Biochemist: The target is a type II toxin-antitoxin mRNA interferase toxin of the RelE/StbE family, from Hyphomicrobiales, possibly just one domain of it. The site spans helices and strands, and the binder is a nanobody.

Target sequence: MRLVWARYALDDRDTIFSYIERENPRAAVHVDEEIVSAVRRLLDFPESGRPGRIAGTRELVIPRTPYIAAYMVMEDRIRILRVLHGAQKWPSELDDG

Starting nanobody: QVQLVESGGGLVQAGDSLRLACAASGIILSSGYVGWFRQAPGKEREYIARIIVRRDKTYYADSVKGRYTISRDNAKNTAYLQMNSLKPEDTANYYCAAEEIEVSGDEVELNYYWGQGTQVTVSS

A model of the two together, with the target as the first chain:
Amino acid sequence: MRLVWARYALDDRDTIFSYIERENPRAAVHVDEEIVSAVRRLLDFPESGRPGRIAGTRELVIPRTPYIAAYMVMEDRIRILRVLHGAQKWPSELDDG
Amino acid sequence: QVQLVESGGGLVQAGDSLRLACAASGIILSSGYVGWFRQAPGKEREYIARIIVRRDKTYYADSVKGRYTISRDNAKNTAYLQMNSLKPEDTANYYCAAEEIEVSGDEVELNYYWGQGTQVTVSS
Repeated sequence: MRLVWARYALDDRDTIFSYIERENPRAAVHVDEEIVSAVRRLLDFPESGRPGRIAGTRELVIPRTPYIAAYMVMEDRIRILRVLHGAQKWPSELDDG
Repeated sequence: QVQLVESGGGLVQAGDSLRLACAASGIILSSGYVGWFRQAPGKEREYIARIIVRRDKTYYADSVKGRYTISRDNAKNTAYLQMNSLKPEDTANYYCAAEEIEVSGDEVELNYYWGQGTQVTVSS
């Protein structure tokens, strides 16, 4: 079982880091560590997230942060699709702006 | 087969400088991040400094800001931590860590490596 990230998910991670670091560089590092640790635990517990907003996906709440990882469980891998703020408009909805 | 090897630790007096090195083999320190952590006895591991390579950005913990400088030498595949104005509270094991980003088509794999640590002891 492998853990892979879509390029969009890697971009999301960078965007989150940049957003936080402007105000609190220490918090940016901490949140980044929480994201990575949470998604890596999916290798042991692939079904620990809830069924996602998009059919065929699951969502993992990242502890101690406002972020959620959207992912898929596939035969040989777990694919991280996006990392988004839980209060933000998600891409599965048509563009609202 | 992948190794991160720290060197440059030792016993110094308060106010002194040290330069730590982290030599990498089996990976190239050019895709994810490379950074330094420390852990004092009985304390949690603390991030000190990090280069996020693809963003060309550095970060420093407040406890060392202005005193430490992280850098890298791509030709030697080595990262450095220059530590100035050392204080007794800087005493710790210092660990190098790296994130490797592997791209395969539209997918990315993240790999993480640690060194064994090098002891820095600052006497008053």

Structural biologist: Numbering is sequential along each chain, not by an antibody scheme. All structures and binding effects here are computed, not measured, and may be mistaken. Each round is compared with the reference, the best design so far.

Biochemist: What happens with isoleucine 101 to valine, in the binder's CDR3?

Structural biologist: Ile101 grazes the target's Leu10. Predicted affinity decreases sharply, and no reliable complex emerges. So light a contact hardly explains this; the extra carbon may support the loop itself.

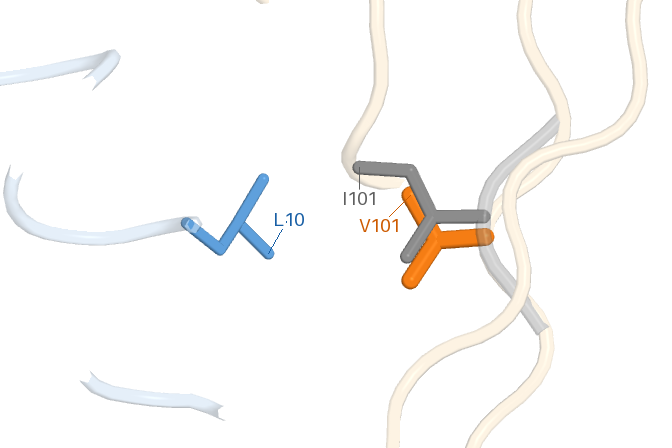
Isoleucine 101 to valine near target Leu10, with the old side chain gray, the new one orange and target residues blue. Here and below, any dashes link polar atoms that lie close in one sampled model; the text counts only contacts that most of the models share.

Biochemist: And glycine 105 to aspartate, in the same loop?

Structural biologist: Gly105 just brushes the target's Arg7. The modelled interaction gets much weaker, with no dependable placement of the binder. Perhaps the loop needs backbone angles that glycine adopts most easily.

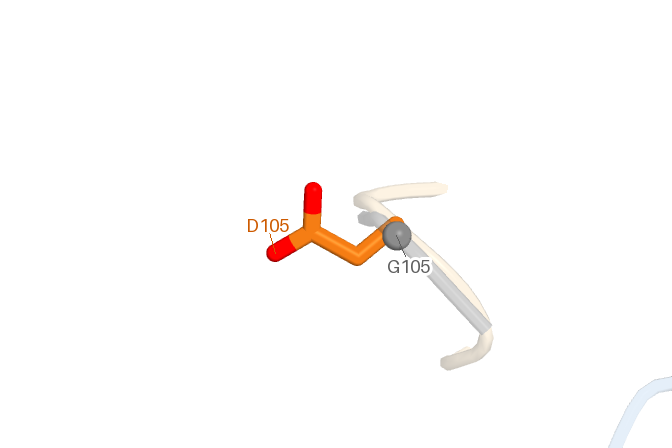
Glycine 105 to aspartate, with no target residue close enough to draw.

Biochemist: What about arginine 55 to leucine, in CDR2?

Structural biologist: Arg55 hydrogen-bonds to the target's Ser18. Predicted affinity increases, and this becomes the reference. Leucine rests against the target's Asp14 and Phe17, so covering the aromatic ring probably outweighs the lost hydrogen bond.

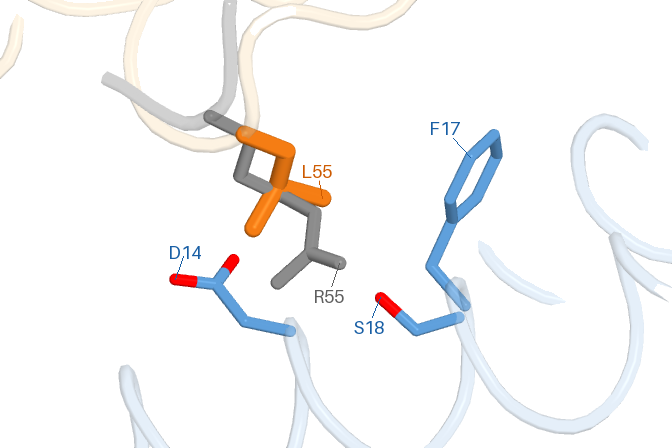
Arginine 55 to leucine, with target Asp14, Phe17 and Ser18.

Biochemist: How does leucine 110 to isoleucine fare?

Structural biologist: Leu110, in CDR3, lies against the target's Trp5. The modelled interaction gets weaker. Isoleucine still meets Trp5, but among other shifts, binder Glu109 leaves target Val4. Branching next to the backbone may disturb this stretch.

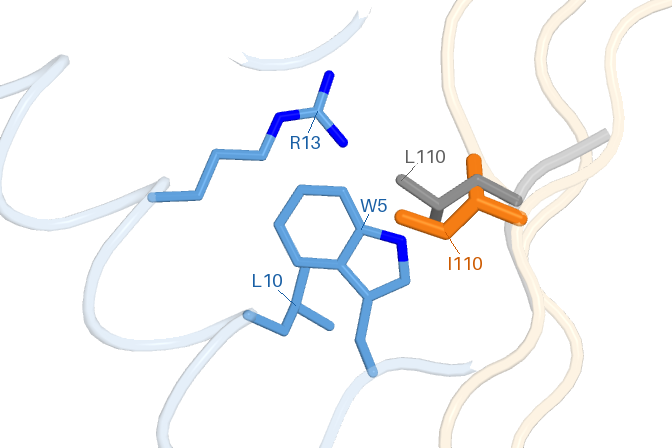
Leucine 110 to isoleucine, with target Trp5, Leu10 and Arg13.

Biochemist: Suppose we take glycine 105 to lysine?

Structural biologist: The glycine has only its faint contact with target Arg7. There is a large decrease in predicted affinity, and the binding geometry is uncertain. Both charges do badly here, suggesting that the trouble is having a side chain.

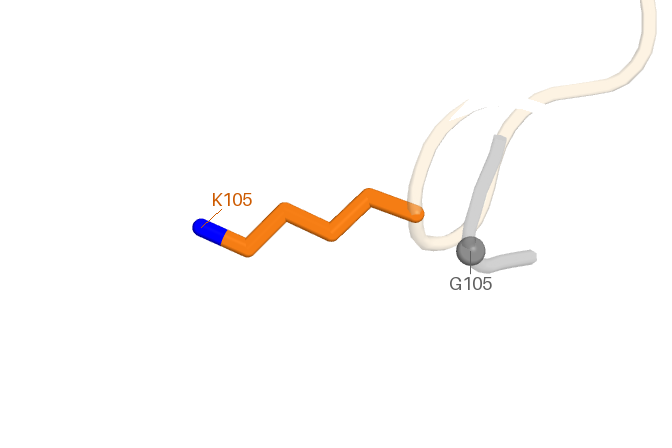
Glycine 105 to lysine, with no target residue within drawing range.

Biochemist: What does arginine 50 to isoleucine do?

Structural biologist: In the reference, this CDR2 arginine forms a salt bridge with the target's Glu33. Predicted affinity decreases. Isoleucine only skims target Val29, and binder Lys57 loses its bridge to target Glu21. This acidic patch seems to need a long, positive partner.

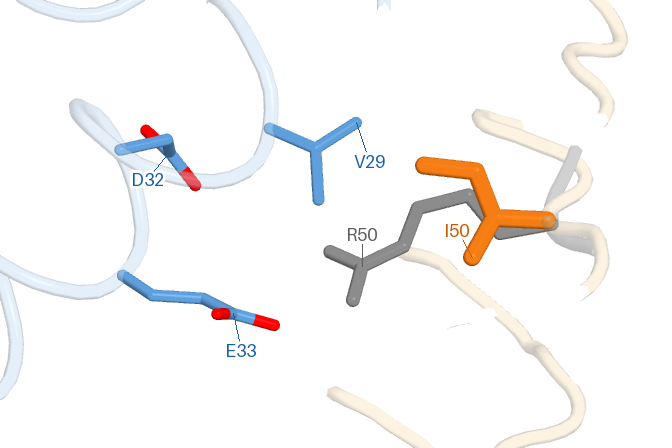
Arginine 50 to isoleucine, with target Val29, Asp32 and Glu33.

Biochemist: And tyrosine 59 to lysine, also in CDR2?

Structural biologist: Tyr59 covers the target's Pro25, Arg26 and Val29. The modelled interaction becomes far weaker, leaving no trustworthy arrangement. A flexible, charged chain probably cannot stand in for a broad ring on that surface.

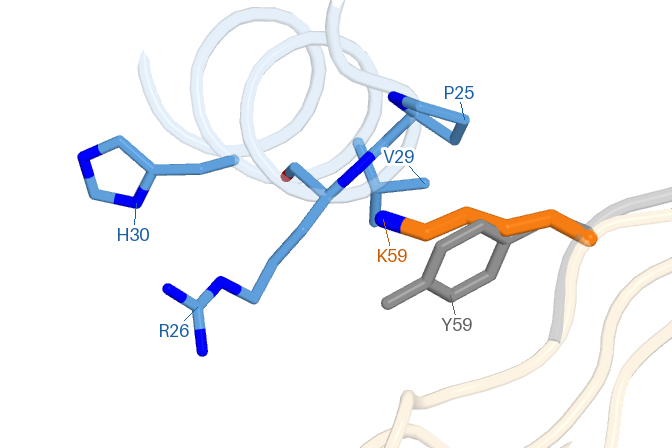
Tyrosine 59 to lysine, laid onto the earlier design's pose, with target Pro25, Arg26, Val29 and His30.

Biochemist: What comes of glutamate 107 to glutamine, in CDR3?

Structural biologist: Glu107 sits on the target's strands, touching Val4 and forming salt bridges with Arg77 and Arg79. This replacement decreases predicted affinity. Glutamine keeps the Val4 contact and hydrogen-bonds to Arg77, but the bridges are gone. The shapes are similar, so charge is likely what matters.

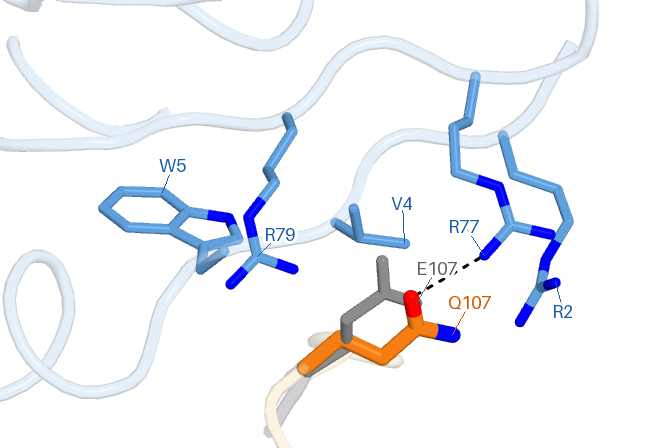
Glutamate 107 to glutamine, with target Arg2, Val4, Trp5, Arg77 and Arg79.

Biochemist: How about glycine 105 to proline?

Structural biologist: Again we start from a glancing contact with target Arg7. The modelled interaction gets much weaker, and no convincing complex forms. Proline restricts the backbone, so this result, with those for aspartate and lysine, suggests that the loop needs glycine's freedom or small size.

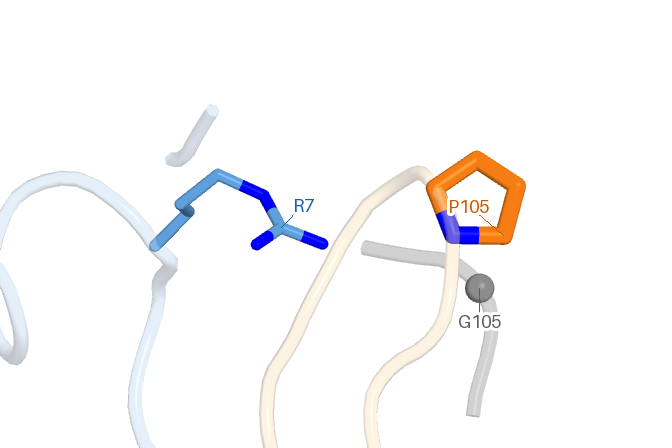
Glycine 105 to proline, with target Arg7.

Biochemist: What of arginine 54 to tyrosine, in CDR2?

Structural biologist: Arg54 leans on the target's Asp14 and forms a salt bridge with it, although the target's like-charged Arg13 is nearby. Predicted affinity decreases steeply, without a credible binding position. Pairing with Asp14 apparently matters more than escaping that repulsion.

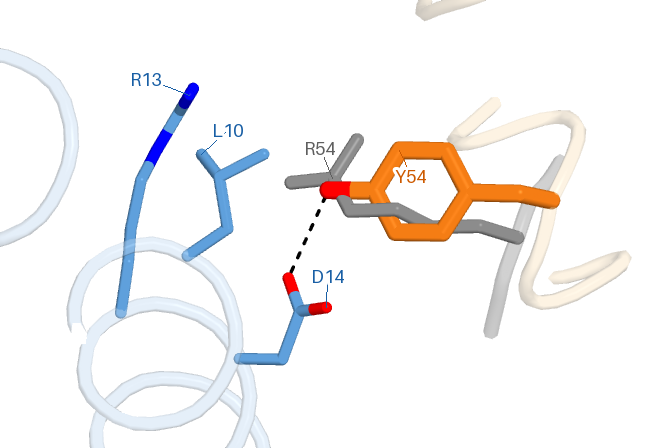
Arginine 54 to tyrosine, with target Leu10, Arg13 and Asp14.

Biochemist: And valine 103 to isoleucine, in CDR3?

Structural biologist: Val103 scarcely reaches the target's Arg7. The modelled interaction gets stronger, so the replacement joins Leu55 in the reference. Isoleucine now packs against Arg7, plausibly using its extra carbon to meet the arginine's hydrocarbon stem. Binder Glu107 loses its packing on target Arg79 but keeps the salt bridge.

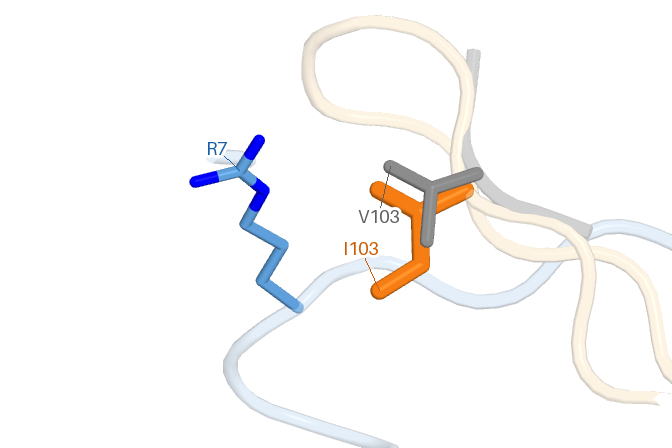
Valine 103 to isoleucine, with target Arg7.

Biochemist: On this reference, what does leucine 110 to isoleucine give?

Structural biologist: Leu110 still rests on target Trp5. Predicted affinity decreases again. Isoleucine retains that contact, while this time binder Glu107 slips off target Val4. In both backgrounds, changing the branching seems to unsettle neighbors along the strand.

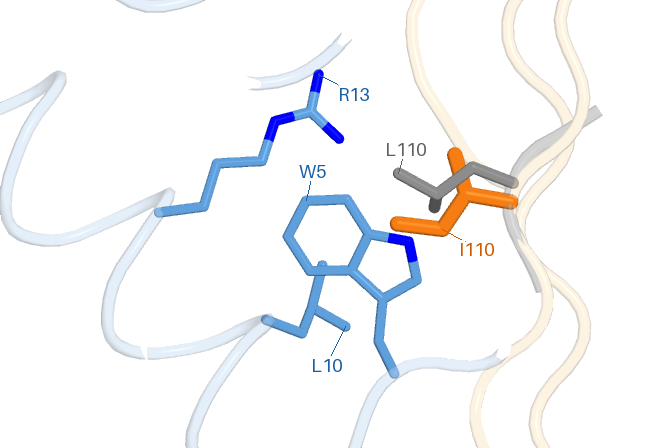
Leucine 110 to isoleucine in the updated design, with target Trp5, Leu10 and Arg13.

Biochemist: What about tyrosine 112 to phenylalanine?

Structural biologist: This CDR3 tyrosine lies against the target's Val36 and Arg40. The modelled interaction gets weaker. Phenylalanine touches the same residues, so the contacts do not explain why the hydroxyl is preferred.

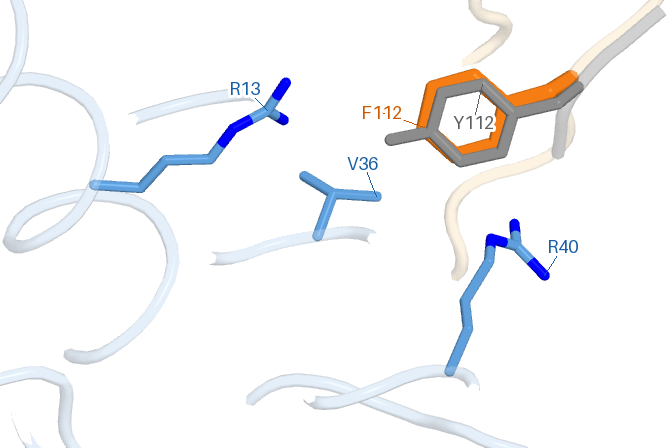
Tyrosine 112 to phenylalanine, with target Arg13, Val36 and Arg40.

Biochemist: And tyrosine 33 to glutamate, in CDR1?

Structural biologist: Tyr33 lightly touches the target's Arg13. Predicted affinity decreases greatly. Glutamate gains a salt bridge to Arg13 but also sits near the target's negative Asp32. Binder Arg50 switches from target Glu33 to Asp32, approaching Arg13, and binder Ile101 leaves target Leu10. The new bridge probably cannot pay for the repulsion and rearrangement.

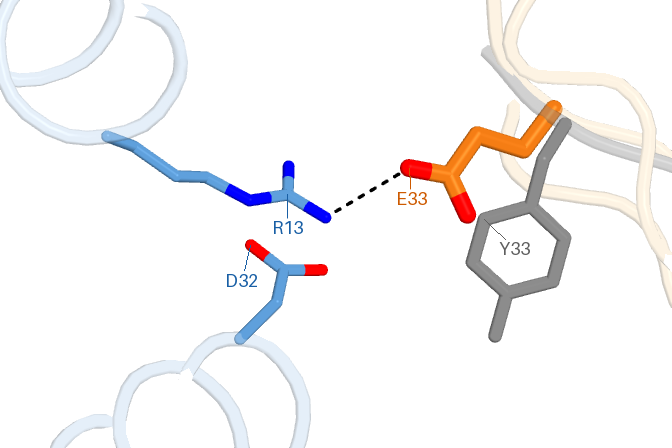
Tyrosine 33 to glutamate, with target Arg13 and Asp32.

Biochemist: What happens with isoleucine 28 to threonine, in that same loop?

Structural biologist: Ile28 has no persistent contact with the target. Predicted affinity increases, and Thr28 is carried into the reference. Threonine makes no lasting contact either, so the interface offers no explanation. A more polar residue might simply suit the loop.

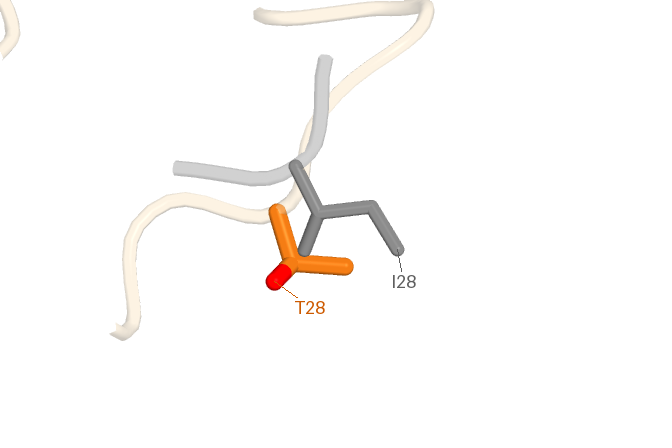
Isoleucine 28 to threonine, with no target residue near enough to show.

Biochemist: How does leucine 110 to valine compare?

Structural biologist: The leucine's partner remains target Trp5. The modelled interaction gets far weaker. Valine still touches Trp5, but binder Glu109 loses target Val4, and binder Arg54 comes near target Arg13. Valine branches like isoleucine and is smaller, which may explain the heavier penalty.

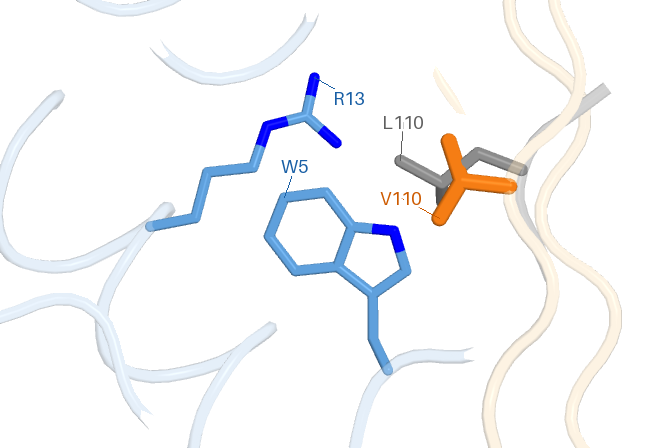
Leucine 110 to valine, with target Trp5 and Arg13.

Biochemist: And arginine 54 to proline?

Structural biologist: Arg54 now packs against the target's Leu10 and Asp14, keeping its salt bridge to the latter. Predicted affinity decreases drastically, and the binder finds no reliable position. Like tyrosine, proline removes the positive charge, the likely shared cause; it may also distort CDR2.

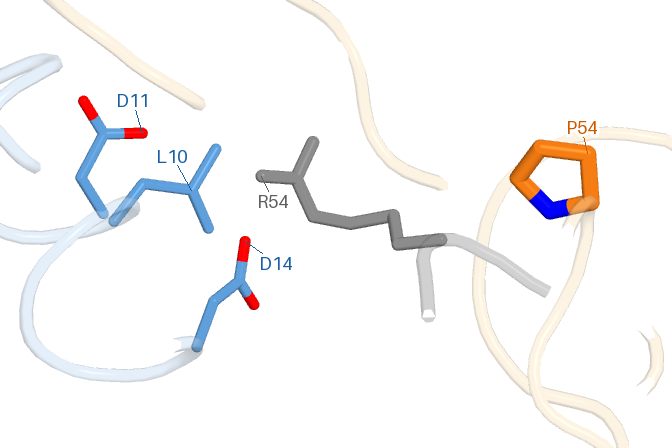
Arginine 54 to proline, laid onto the earlier design's pose, with target Leu10, Asp11 and Asp14.

Biochemist: What about tyrosine 59 to glutamate?

Structural biologist: The ring still spans target Pro25, Arg26 and Val29. The modelled interaction gets weaker. Glutamate touches the target's Phe17 and Val29, abandons Pro25 and Arg26, and approaches the negative Glu21. Since lysine also does poorly, losing the ring is probably the common problem.

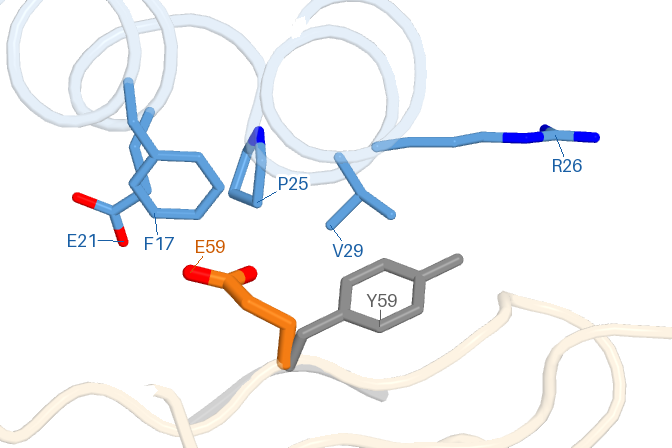
Tyrosine 59 to glutamate, with target Phe17, Glu21, Pro25, Arg26 and Val29.

Biochemist: Which design comes out best overall?

Structural biologist: The one combining arginine 55 to leucine, valine 103 to isoleucine and isoleucine 28 to threonine. Its modelled interaction is much stronger than the starting design's, and its interface is predicted with confidence.

Final nanobody: QVQLVESGGGLVQAGDSLRLACAASGITLSSGYVGWFRQAPGKEREYIARIIVRLDKTYYADSVKGRYTISRDNAKNTAYLQMNSLKPEDTANYYCAAEEIEISGDEVELNYYWGQGTQVTVSS

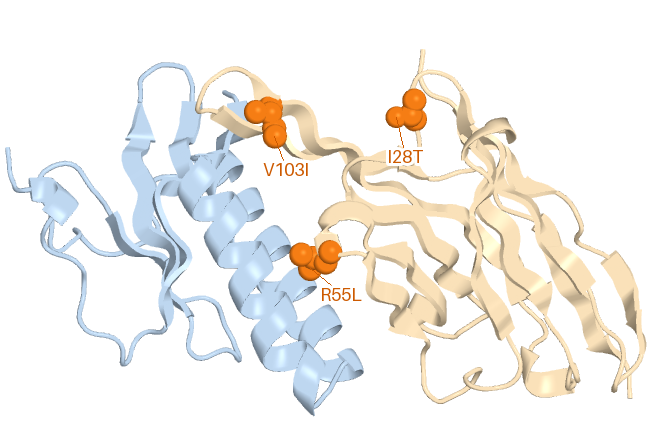
The whole final complex, with the target pale blue, the binder pale orange and side chains that differ from the start as orange spheres.

Biochemist: So what does this target want from a binder?

Structural biologist: Along its helices, the predictions favor positive side chains facing the acids: binder Arg50 with target Glu33, and binder Arg54 with target Asp14. They favor nonpolar cover in between, with the binder's Leu55 on target Phe17 and its Tyr59 ring over target Pro25 and Val29. Binder Ile52 also meets Phe17, and binder Lys57 and Glu99 pair with target Glu21 and Arg13, though those three positions go untested.

On the strands, acidic CDR3 residues face arginines. Binder Glu107 pairs with target Arg77 and Arg79, helped by the untested Asp106 and Glu109, which pair with target Arg79 and Arg2. The target's Trp5 takes a backbone hydrogen bond from binder Val108 and prefers leucine at binder position 110. Elsewhere in the binder, the predictions favor isoleucine at 101 and 103, tyrosine at 112 and threonine at 28.

They argue against replacing the binder's Gly105, removing the charges at 50, 54 or 107, putting isoleucine or valine at 110, or trading the tyrosines at 33 and 59 for charged residues, even where a new salt bridge can form.